User: How can a nanobody grip a surface that mixes opposite charges, oily side chains and exposed loop backbone? The target is an antibiotic biosynthesis monooxygenase from Deinococcus.

Target: MHPKHIHYLEGRGEQAEGLLLAFLQRLGSEPGLLGAYLLAAPTQPDVWLLESHWEGEVPVLDIPQGYQHWSFEVRAALGEGGQAT

Starting nanobody: QVQLAETGGGLVQPGGARTLSCAASESLSLIYMMGWYRQAPGKPRELVAEIGNAGRTYYGDSLKGRFTISRDNAANTVNLQMNNLAPEDTALYYCNAEKATIDDVYDYWGQGTQVTVSS

Co-folded model of the target and the binder:
Amino acid sequence: MHPKHIHYLEGRGEQAEGLLLAFLQRLGSEPGLLGAYLLAAPTQPDVWLLESHWEGEVPVLDIPQGYQHWSFEVRAALGEGGQAT
Amino acid sequence: QVQLAETGGGLVQPGGARTLSCAASESLSLIYMMGWYRQAPGKPRELVAEIGNAGRTYYGDSLKGRFTISRDNAANTVNLQMNNLAPEDTALYYCNAEKATIDDVYDYWGQGTQVTVSS
């Protein structure tokens, strides 16, 4: 199943990885969540991005104050290797 | 700078219920996550429940749906309703508040309130 929406949460600084890992773990049983990933930016070592995939609308999530977040609607997908994940 | 005051602890009989309350010195709107942790003698501190700034709730795995966390914005409190208490629930219960800013994360802890379930 391909997501309908993808949400991004960006953290910066030394404490962002831990906070975003906790955020990731809290998402674990959210209705409509298809998957989530905590991503590192190798060329920007203080930047962390949490990507989450939703079968419908992104719910109102608990966002740390001052963190940037945004969503995209998926308009097309190519999923042979991605097998509905 | 967030001060937390726990109330509601005490002695309770097995099968009983109890509500813990945590009052915060700042508006709950300025706090990212609030919740309850507990520590029994000789055991590590463990998550009981937490509630986020959008109102989403999260529970520790061992509670079997017996506990409910809620927020009361008018009273500026976070409350823990504990039902069907058993001796294994005996512990010092701590309120925690986590403030997140763009640069830092700050944790604040109350002094704890003892819940003792008699055998």

Reply: It must make up for the water it displaces from polar groups while covering the oily ones. Every structure and binding verdict here comes from computation, not experiment. Numbering is sequential along each chain, with no antibody scheme.

User: What happens with the binder carrying asparagine in place of Gly52 and leucine in place of Ile102?

Reply: Gly52, in CDR2, grazes target Asp62; Ile102, in CDR3, rests against target Gly66 and Tyr67. The predicted loss is large. Asn52 hydrogen-bonds to Asp62, but the pose shifts and Leu102 meets target Leu21. Position 52 may lack room for a side chain.

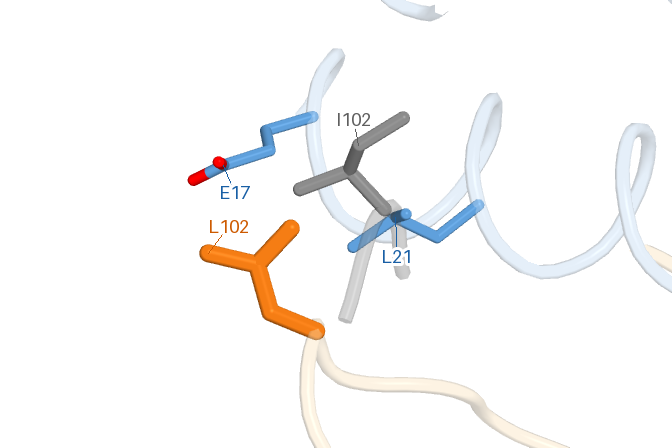
Leucine (orange) in place of Ile102 (gray), near target Glu17 and Leu21 (blue), with the old binder overlaid on the new pose. The close-ups each come from a single predicted structure, whose polar contacts are dashed; the text counts only contacts that most of the models share.

User: And proline in place of Ser29, asparagine in place of Tyr32, and tyrosine in place of both Gly52 and Arg56?

Reply: Binder Ser29 bonds through its backbone to target Gln65, and Tyr32 covers target Leu19 and Asp62 through Pro64. Gly52 borders target Asp62, and Arg56 pairs with target Glu30. Predicted binding is far weaker. No reliable pose emerges, possibly because aromatic packing and a salt bridge go together.

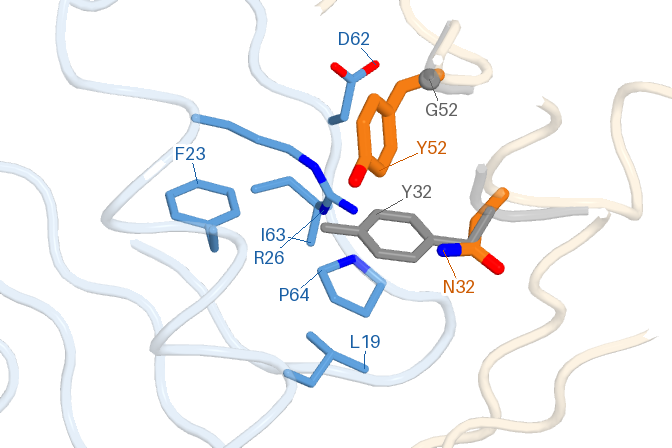
Asparagine in place of Tyr32 and tyrosine in place of Gly52, overlaid on the earlier pose near target Leu19 and Asp62.

User: Phenylalanine in place of Tyr58 and glutamate in place of Ile102?

Reply: Tyr58 lies against target Arg26 and hydrogen-bonds to Asp62; Ile102 contacts target Gly66 and Tyr67. This is a predicted gain and becomes the working design. Phe58 keeps the Arg26 contact, suggesting the hydroxyl is dispensable, while Glu102 only skims the target. Either change could be responsible.

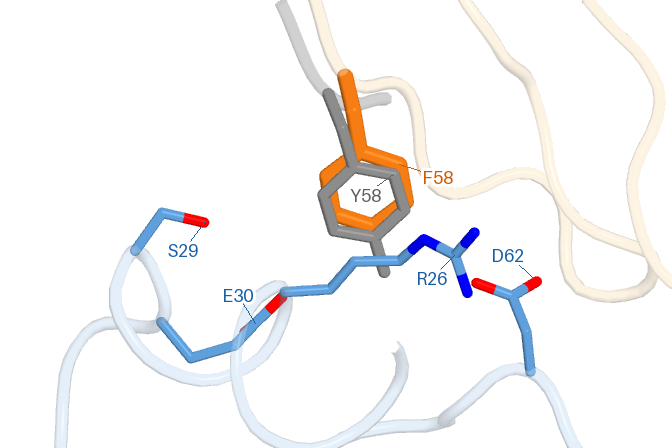
Phenylalanine in place of Tyr58, near target Arg26 and Asp62.

User: What about leucine in place of Phe58 and alanine in place of Thr101?

Reply: Phe58 leans on target Arg26, and Thr101 brushes target Gln65 through Tyr67. The pair scores below the working design. Leu58 hardly reaches Arg26 here and Ala101 has no lasting contact, so thinner packing at either site may matter.

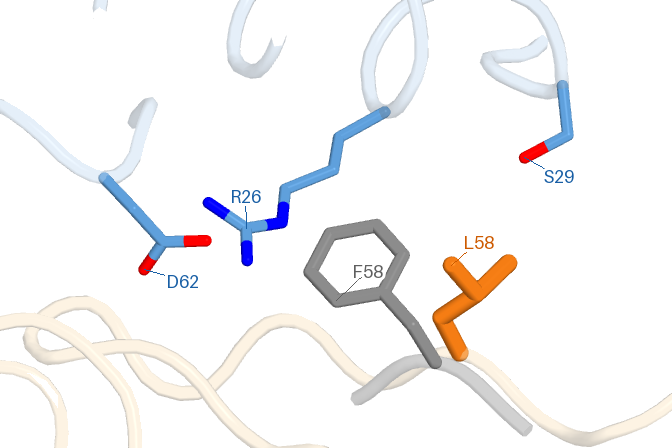
Leucine in place of Phe58, near target Arg26.

User: Aspartate in place of Tyr32, serine in place of Gly52, glutamate in place of Arg56 and asparagine in place of Glu98?

Reply: Tyr32 and Gly52 adjoin target Asp62, Arg56 salt-bridges target Glu30 and Asp62, and Glu98 grazes target Leu19 and Arg26. Predicted binding is sharply reduced, without a dependable pose. The new acids plausibly repel the target's.

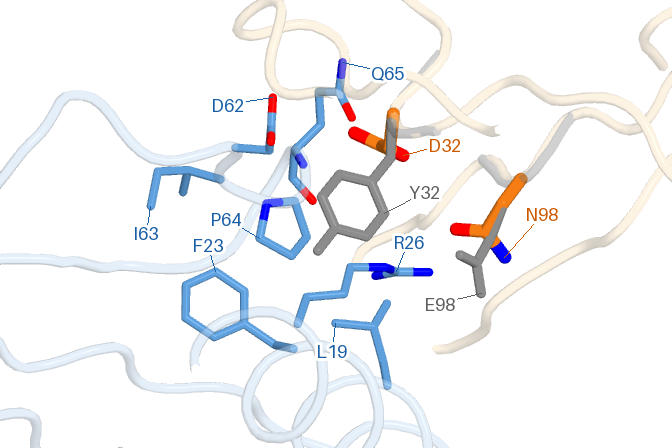
Aspartate in place of Tyr32 and asparagine in place of Glu98, overlaid on the earlier pose near target Arg26 and Asp62.

User: Proline in place of Met33, lysine in place of Arg56, serine in place of Ala100 and asparagine in place of Asp103?

Reply: Met33 touches target Arg26, Arg56 those same acids, and Ala100 target Pro64; Asp103 has no steady partner. This step is predicted to impair binding greatly. The placement is uncertain, though proline may distort CDR1.

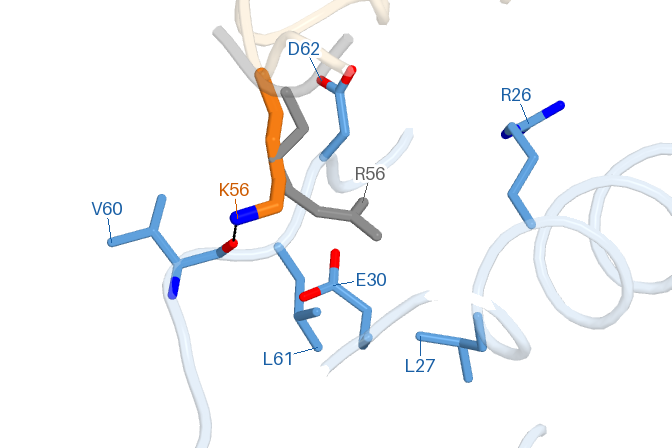
Lysine in place of Arg56, near target Glu30 and Asp62.

User: How about tryptophan in place of Met33 and leucine in place of Phe58?

Reply: Both old residues sit against target Arg26. Predicted binding is essentially unchanged, so the working design stays. Both replacements keep that contact and Trp33 adds target Asp62, but lost contacts with target Gln65, Leu61 and Pro64 may offset this.

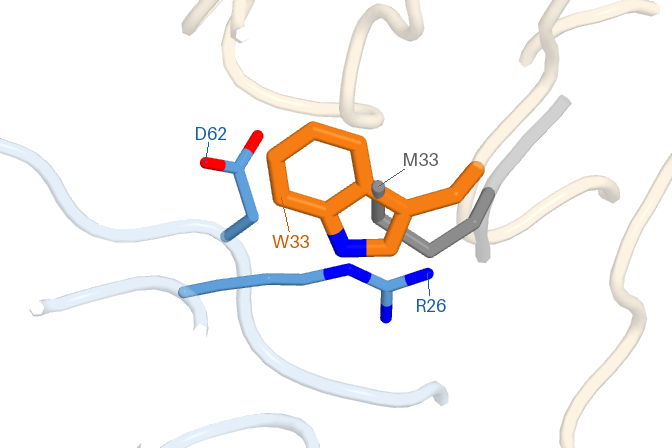
Tryptophan in place of Met33, near target Arg26 and Asp62.

User: Phenylalanine in place of Tyr32, tyrosine in place of both Met33 and Phe58, and valine in place of Ala100?

Reply: Tyr32 and Ala100 share target Pro64, while Met33 and Phe58 share target Arg26. Predicted binding is weaker. Yet Phe32 keeps its packing, Tyr33 and Tyr58 hydrogen-bond to target acids, and Val100 adds target Leu19. The contacts don't explain this loss.

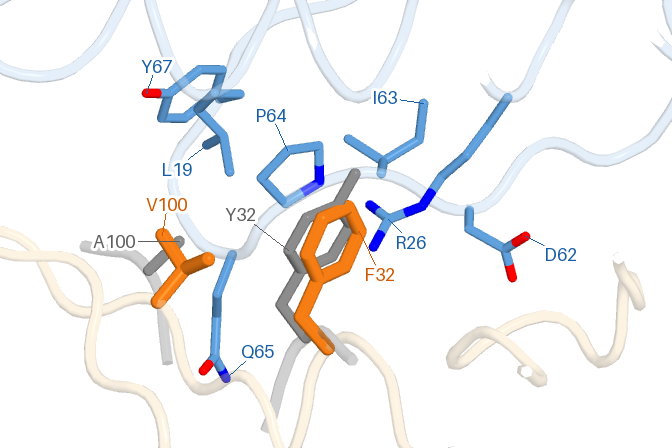
Phenylalanine in place of Tyr32 and valine in place of Ala100, near target Leu19 and Pro64.

User: Tryptophan in place of Met33, valine in place of Ala100, leucine in place of Val105 and glutamate in place of Tyr106?

Reply: Met33 meets target Arg26, Ala100 target Pro64, and Val105 target Gln15 and Leu19; Tyr106 has no stable contact. Predicted binding is improved, and all four carry forward. Trp33 spans target Arg26 and Asp62, Val100 and Leu105 both touch Leu19, and Glu106 remains unengaged. Fuller hydrophobic packing may help, though no change is isolated.

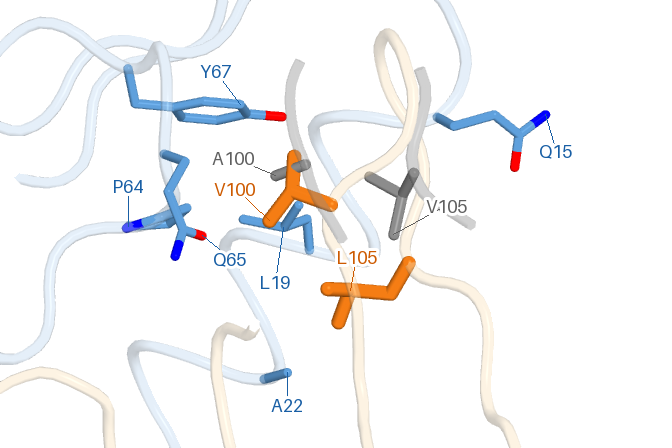
Valine in place of Ala100 and leucine in place of Val105, near target Leu19 and Pro64.

User: Isoleucine in place of Glu50 and lysine in place of Arg56?

Reply: Glu50 salt-bridges target Arg26; Arg56 does likewise with target Glu30 and Asp62. The variant scores far below the working design. Ile50 scarcely reaches Arg26, and Lys56 keeps Glu30 and bonds to target Ser29 but loses Asp62. Broken charge pairing is the likely cost.

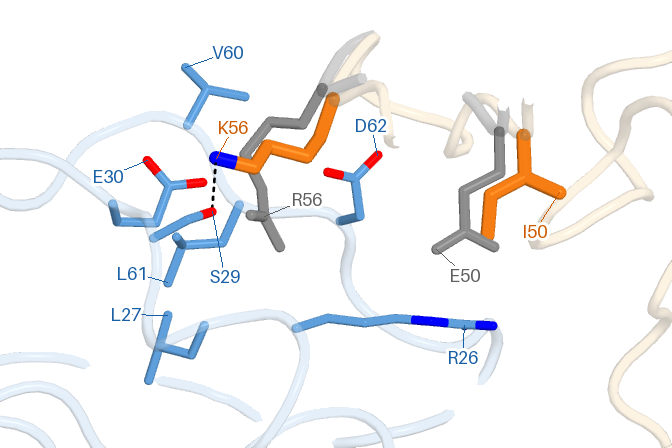
Isoleucine in place of Glu50 and lysine in place of Arg56, near target Arg26, Glu30 and Asp62.

User: And lysine in place of Asn53 with tyrosine in place of Ala54?

Reply: Both old residues hold target Asp62 through backbone hydrogen bonds, and Asn53 also bonds to target Ile63's backbone. A large predicted loss follows, with no trustworthy pose. Bulky side chains may crowd this turn.

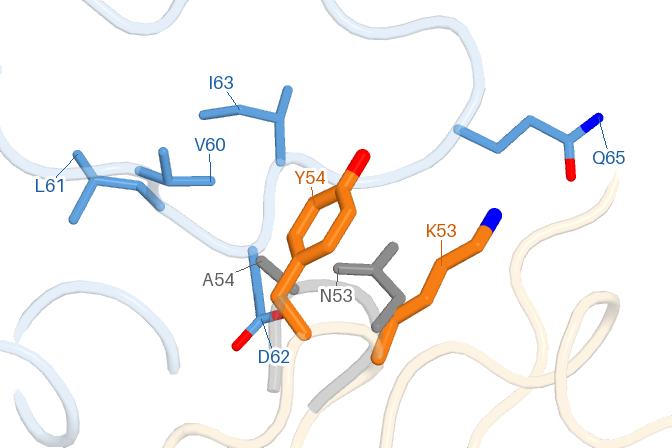
Lysine in place of Asn53 and tyrosine in place of Ala54, near target Asp62 and Ile63.

User: Methionine in place of Ala54 and glutamate in place of Phe58?

Reply: Ala54 sits on target Asp62, Phe58 on target Arg26. Predicted binding is much weaker. Met54 keeps the backbone bond and adds target Val60 and Leu61, while Glu58 only grazes Arg26. Perhaps an opposite charge here cannot replace nonpolar packing, though methionine may share the blame.

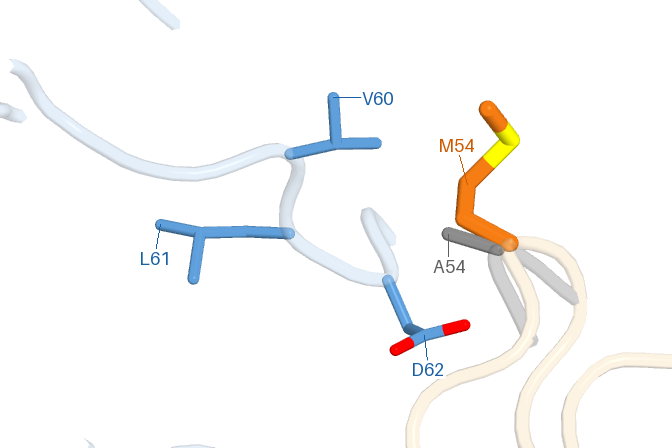
Methionine in place of Ala54, near target Val60, Leu61 and Asp62.

User: Leucine in place of Phe58 and threonine in place of Asp104?

Reply: Phe58 contacts target Arg26, and Asp104 target Gln15. This step is predicted to improve binding, and both changes are kept. Those contacts persist, while binder Glu102 gains a backbone hydrogen bond to target Tyr67 and binder Asp103 bonds to Gln15's backbone. Since earlier pairs containing Leu58 bring no gain, threonine may be settling CDR3, but the backgrounds differ.

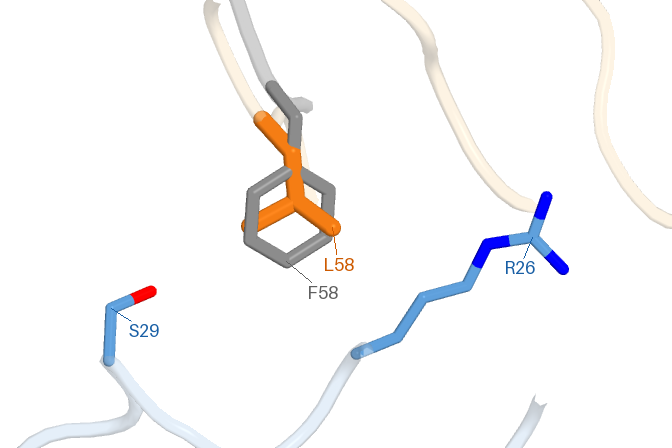
Leucine in place of Phe58, near target Arg26 and Ser29.

User: What of phenylalanine in place of Leu30 and lysine in place of Glu50?

Reply: Leu30 skims target Gln65; Glu50 pairs with target Arg26. Predicted binding is greatly reduced. Phe30 remains peripheral, whereas Lys50 puts positive charge beside Arg26, probably turning attraction into repulsion.

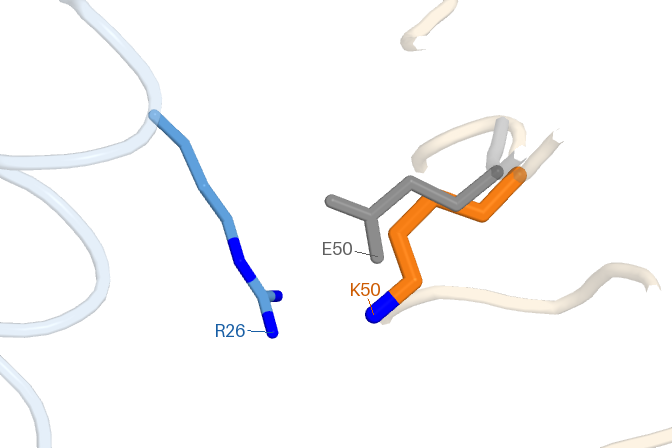
Lysine in place of Glu50, near target Arg26.

User: Glutamate in place of Ile31 and phenylalanine in place of Leu105?

Reply: Ile31's backbone bonds to target Gln65, and Leu105 rests on target Leu19. The pair scores far below the working design. No convincing pose results; the ring may be too bulky, or the charge may unsettle CDR1.

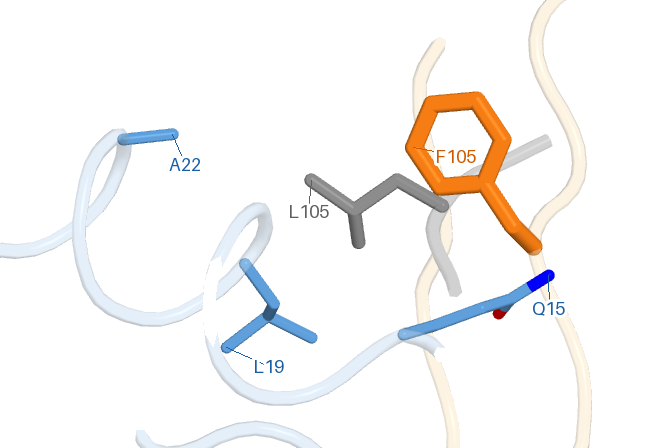
Phenylalanine in place of Leu105, near target Gln15, Leu19 and Ala22.

User: Phenylalanine in place of Ile31, arginine in place of Gly52, leucine in place of Arg56 and isoleucine in place of Asp103?

Reply: The first three meet target Gln65, Asp62 and Glu30, respectively; Asp103 now hydrogen-bonds along the target backbone from Glu14 to Ala16. The predicted loss is large and the pose unresolved. Oily side chains cannot replace those polar bonds, and arginine may crowd position 52.

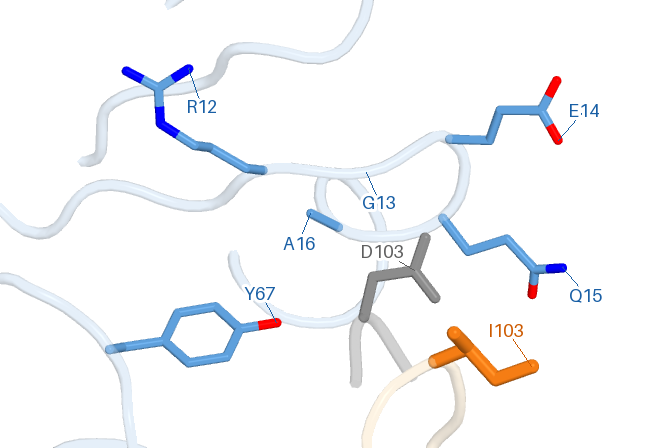
Isoleucine in place of Asp103, overlaid on the earlier pose near target Glu14, Gln15 and Ala16.

User: Threonine in place of Ser29, valine in place of Leu30, glycine in place of Leu58 and arginine in place of Asp103?

Reply: Binder Ser29 and Leu30 adjoin target Gln65, Leu58 covers target Arg26, and Asp103 holds that backbone stretch. Predicted binding is far weaker. Thr29 and Gly58 lose steady contact, Val30 stays marginal, and Arg103 moves to target Arg12 and Tyr67. Lost hydrogen bonds and packing probably both contribute.

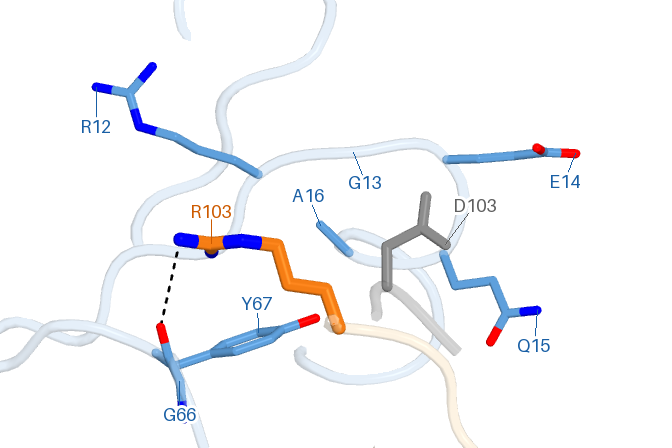
Arginine in place of Asp103, near target Arg12, Gln15 and Tyr67.

User: Valine in place of Gly55 and isoleucine in place of Val100?

Reply: Gly55's backbone bonds to target Asp62; Val100 touches target Pro64 and Tyr67. This is predicted to impair binding severely. Val55 keeps its bond and adds target Val60, Ile100 trades Tyr67 for target Leu19, and binder Glu102 loses its Tyr67 bond. Added bulk may strain the loops.

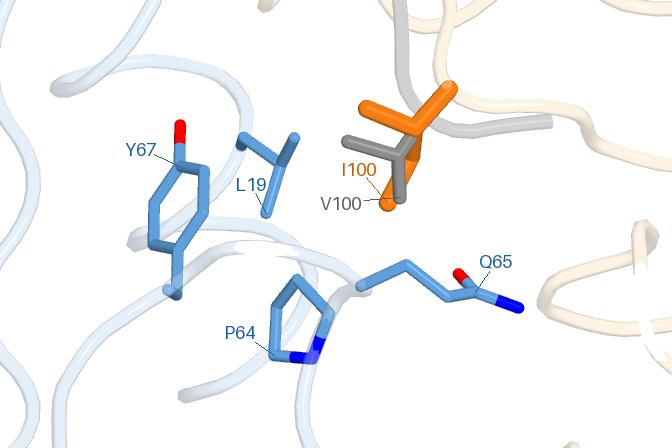
Isoleucine in place of Val100, near target Leu19, Pro64 and Tyr67.

User: Which design comes out best?

Reply: The working design with Trp33, Leu58, Val100, Glu102, Thr104, Leu105 and Glu106 scores far above the start, with a confidently predicted interface.

Its sequence: QVQLAETGGGLVQPGGARTLSCAASESLSLIYWMGWYRQAPGKPRELVAEIGNAGRTLYGDSLKGRFTISRDNAANTVNLQMNNLAPEDTALYYCNAEKVTEDTLEDYWGQGTQVTVSS

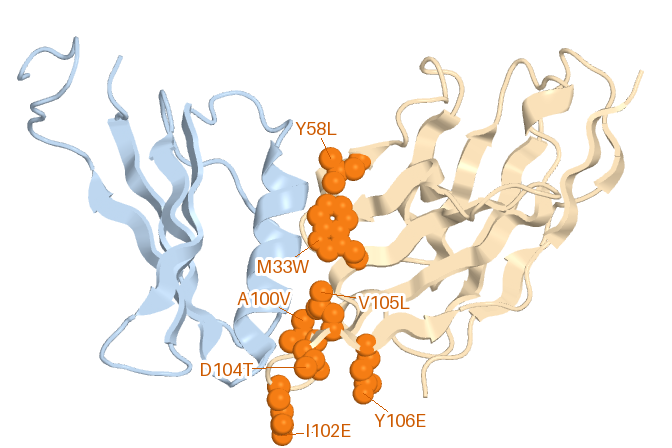
The final complex, target pale blue and binder pale orange, with side chains that differ from the start as orange spheres.

User: What does this target want from a binder?

Reply: The predictions favor matched charges surrounded by packing: binder Glu50 and Glu98 facing target Arg26, with Trp33 and a nonpolar residue at 58 alongside, and binder Arg56 facing target Glu30. They favor a compact CDR2 turn, Gly52 through Gly55, offering its backbone to target Asp62, and binder Tyr32 covering that target loop. In CDR3, they favor moderate aliphatic side chains at 100 and 105, against target Pro64 and Leu19, and aspartate at 103 for the target backbone around Gln15.

The changes come in groups, so individual preferences remain inferences. The patterns to avoid are like charges beside target Arg26, Glu30 or Asp62, bulk in the CDR2 turn, and loss of the binder's Tyr32, Glu50, Arg56 or Asp103.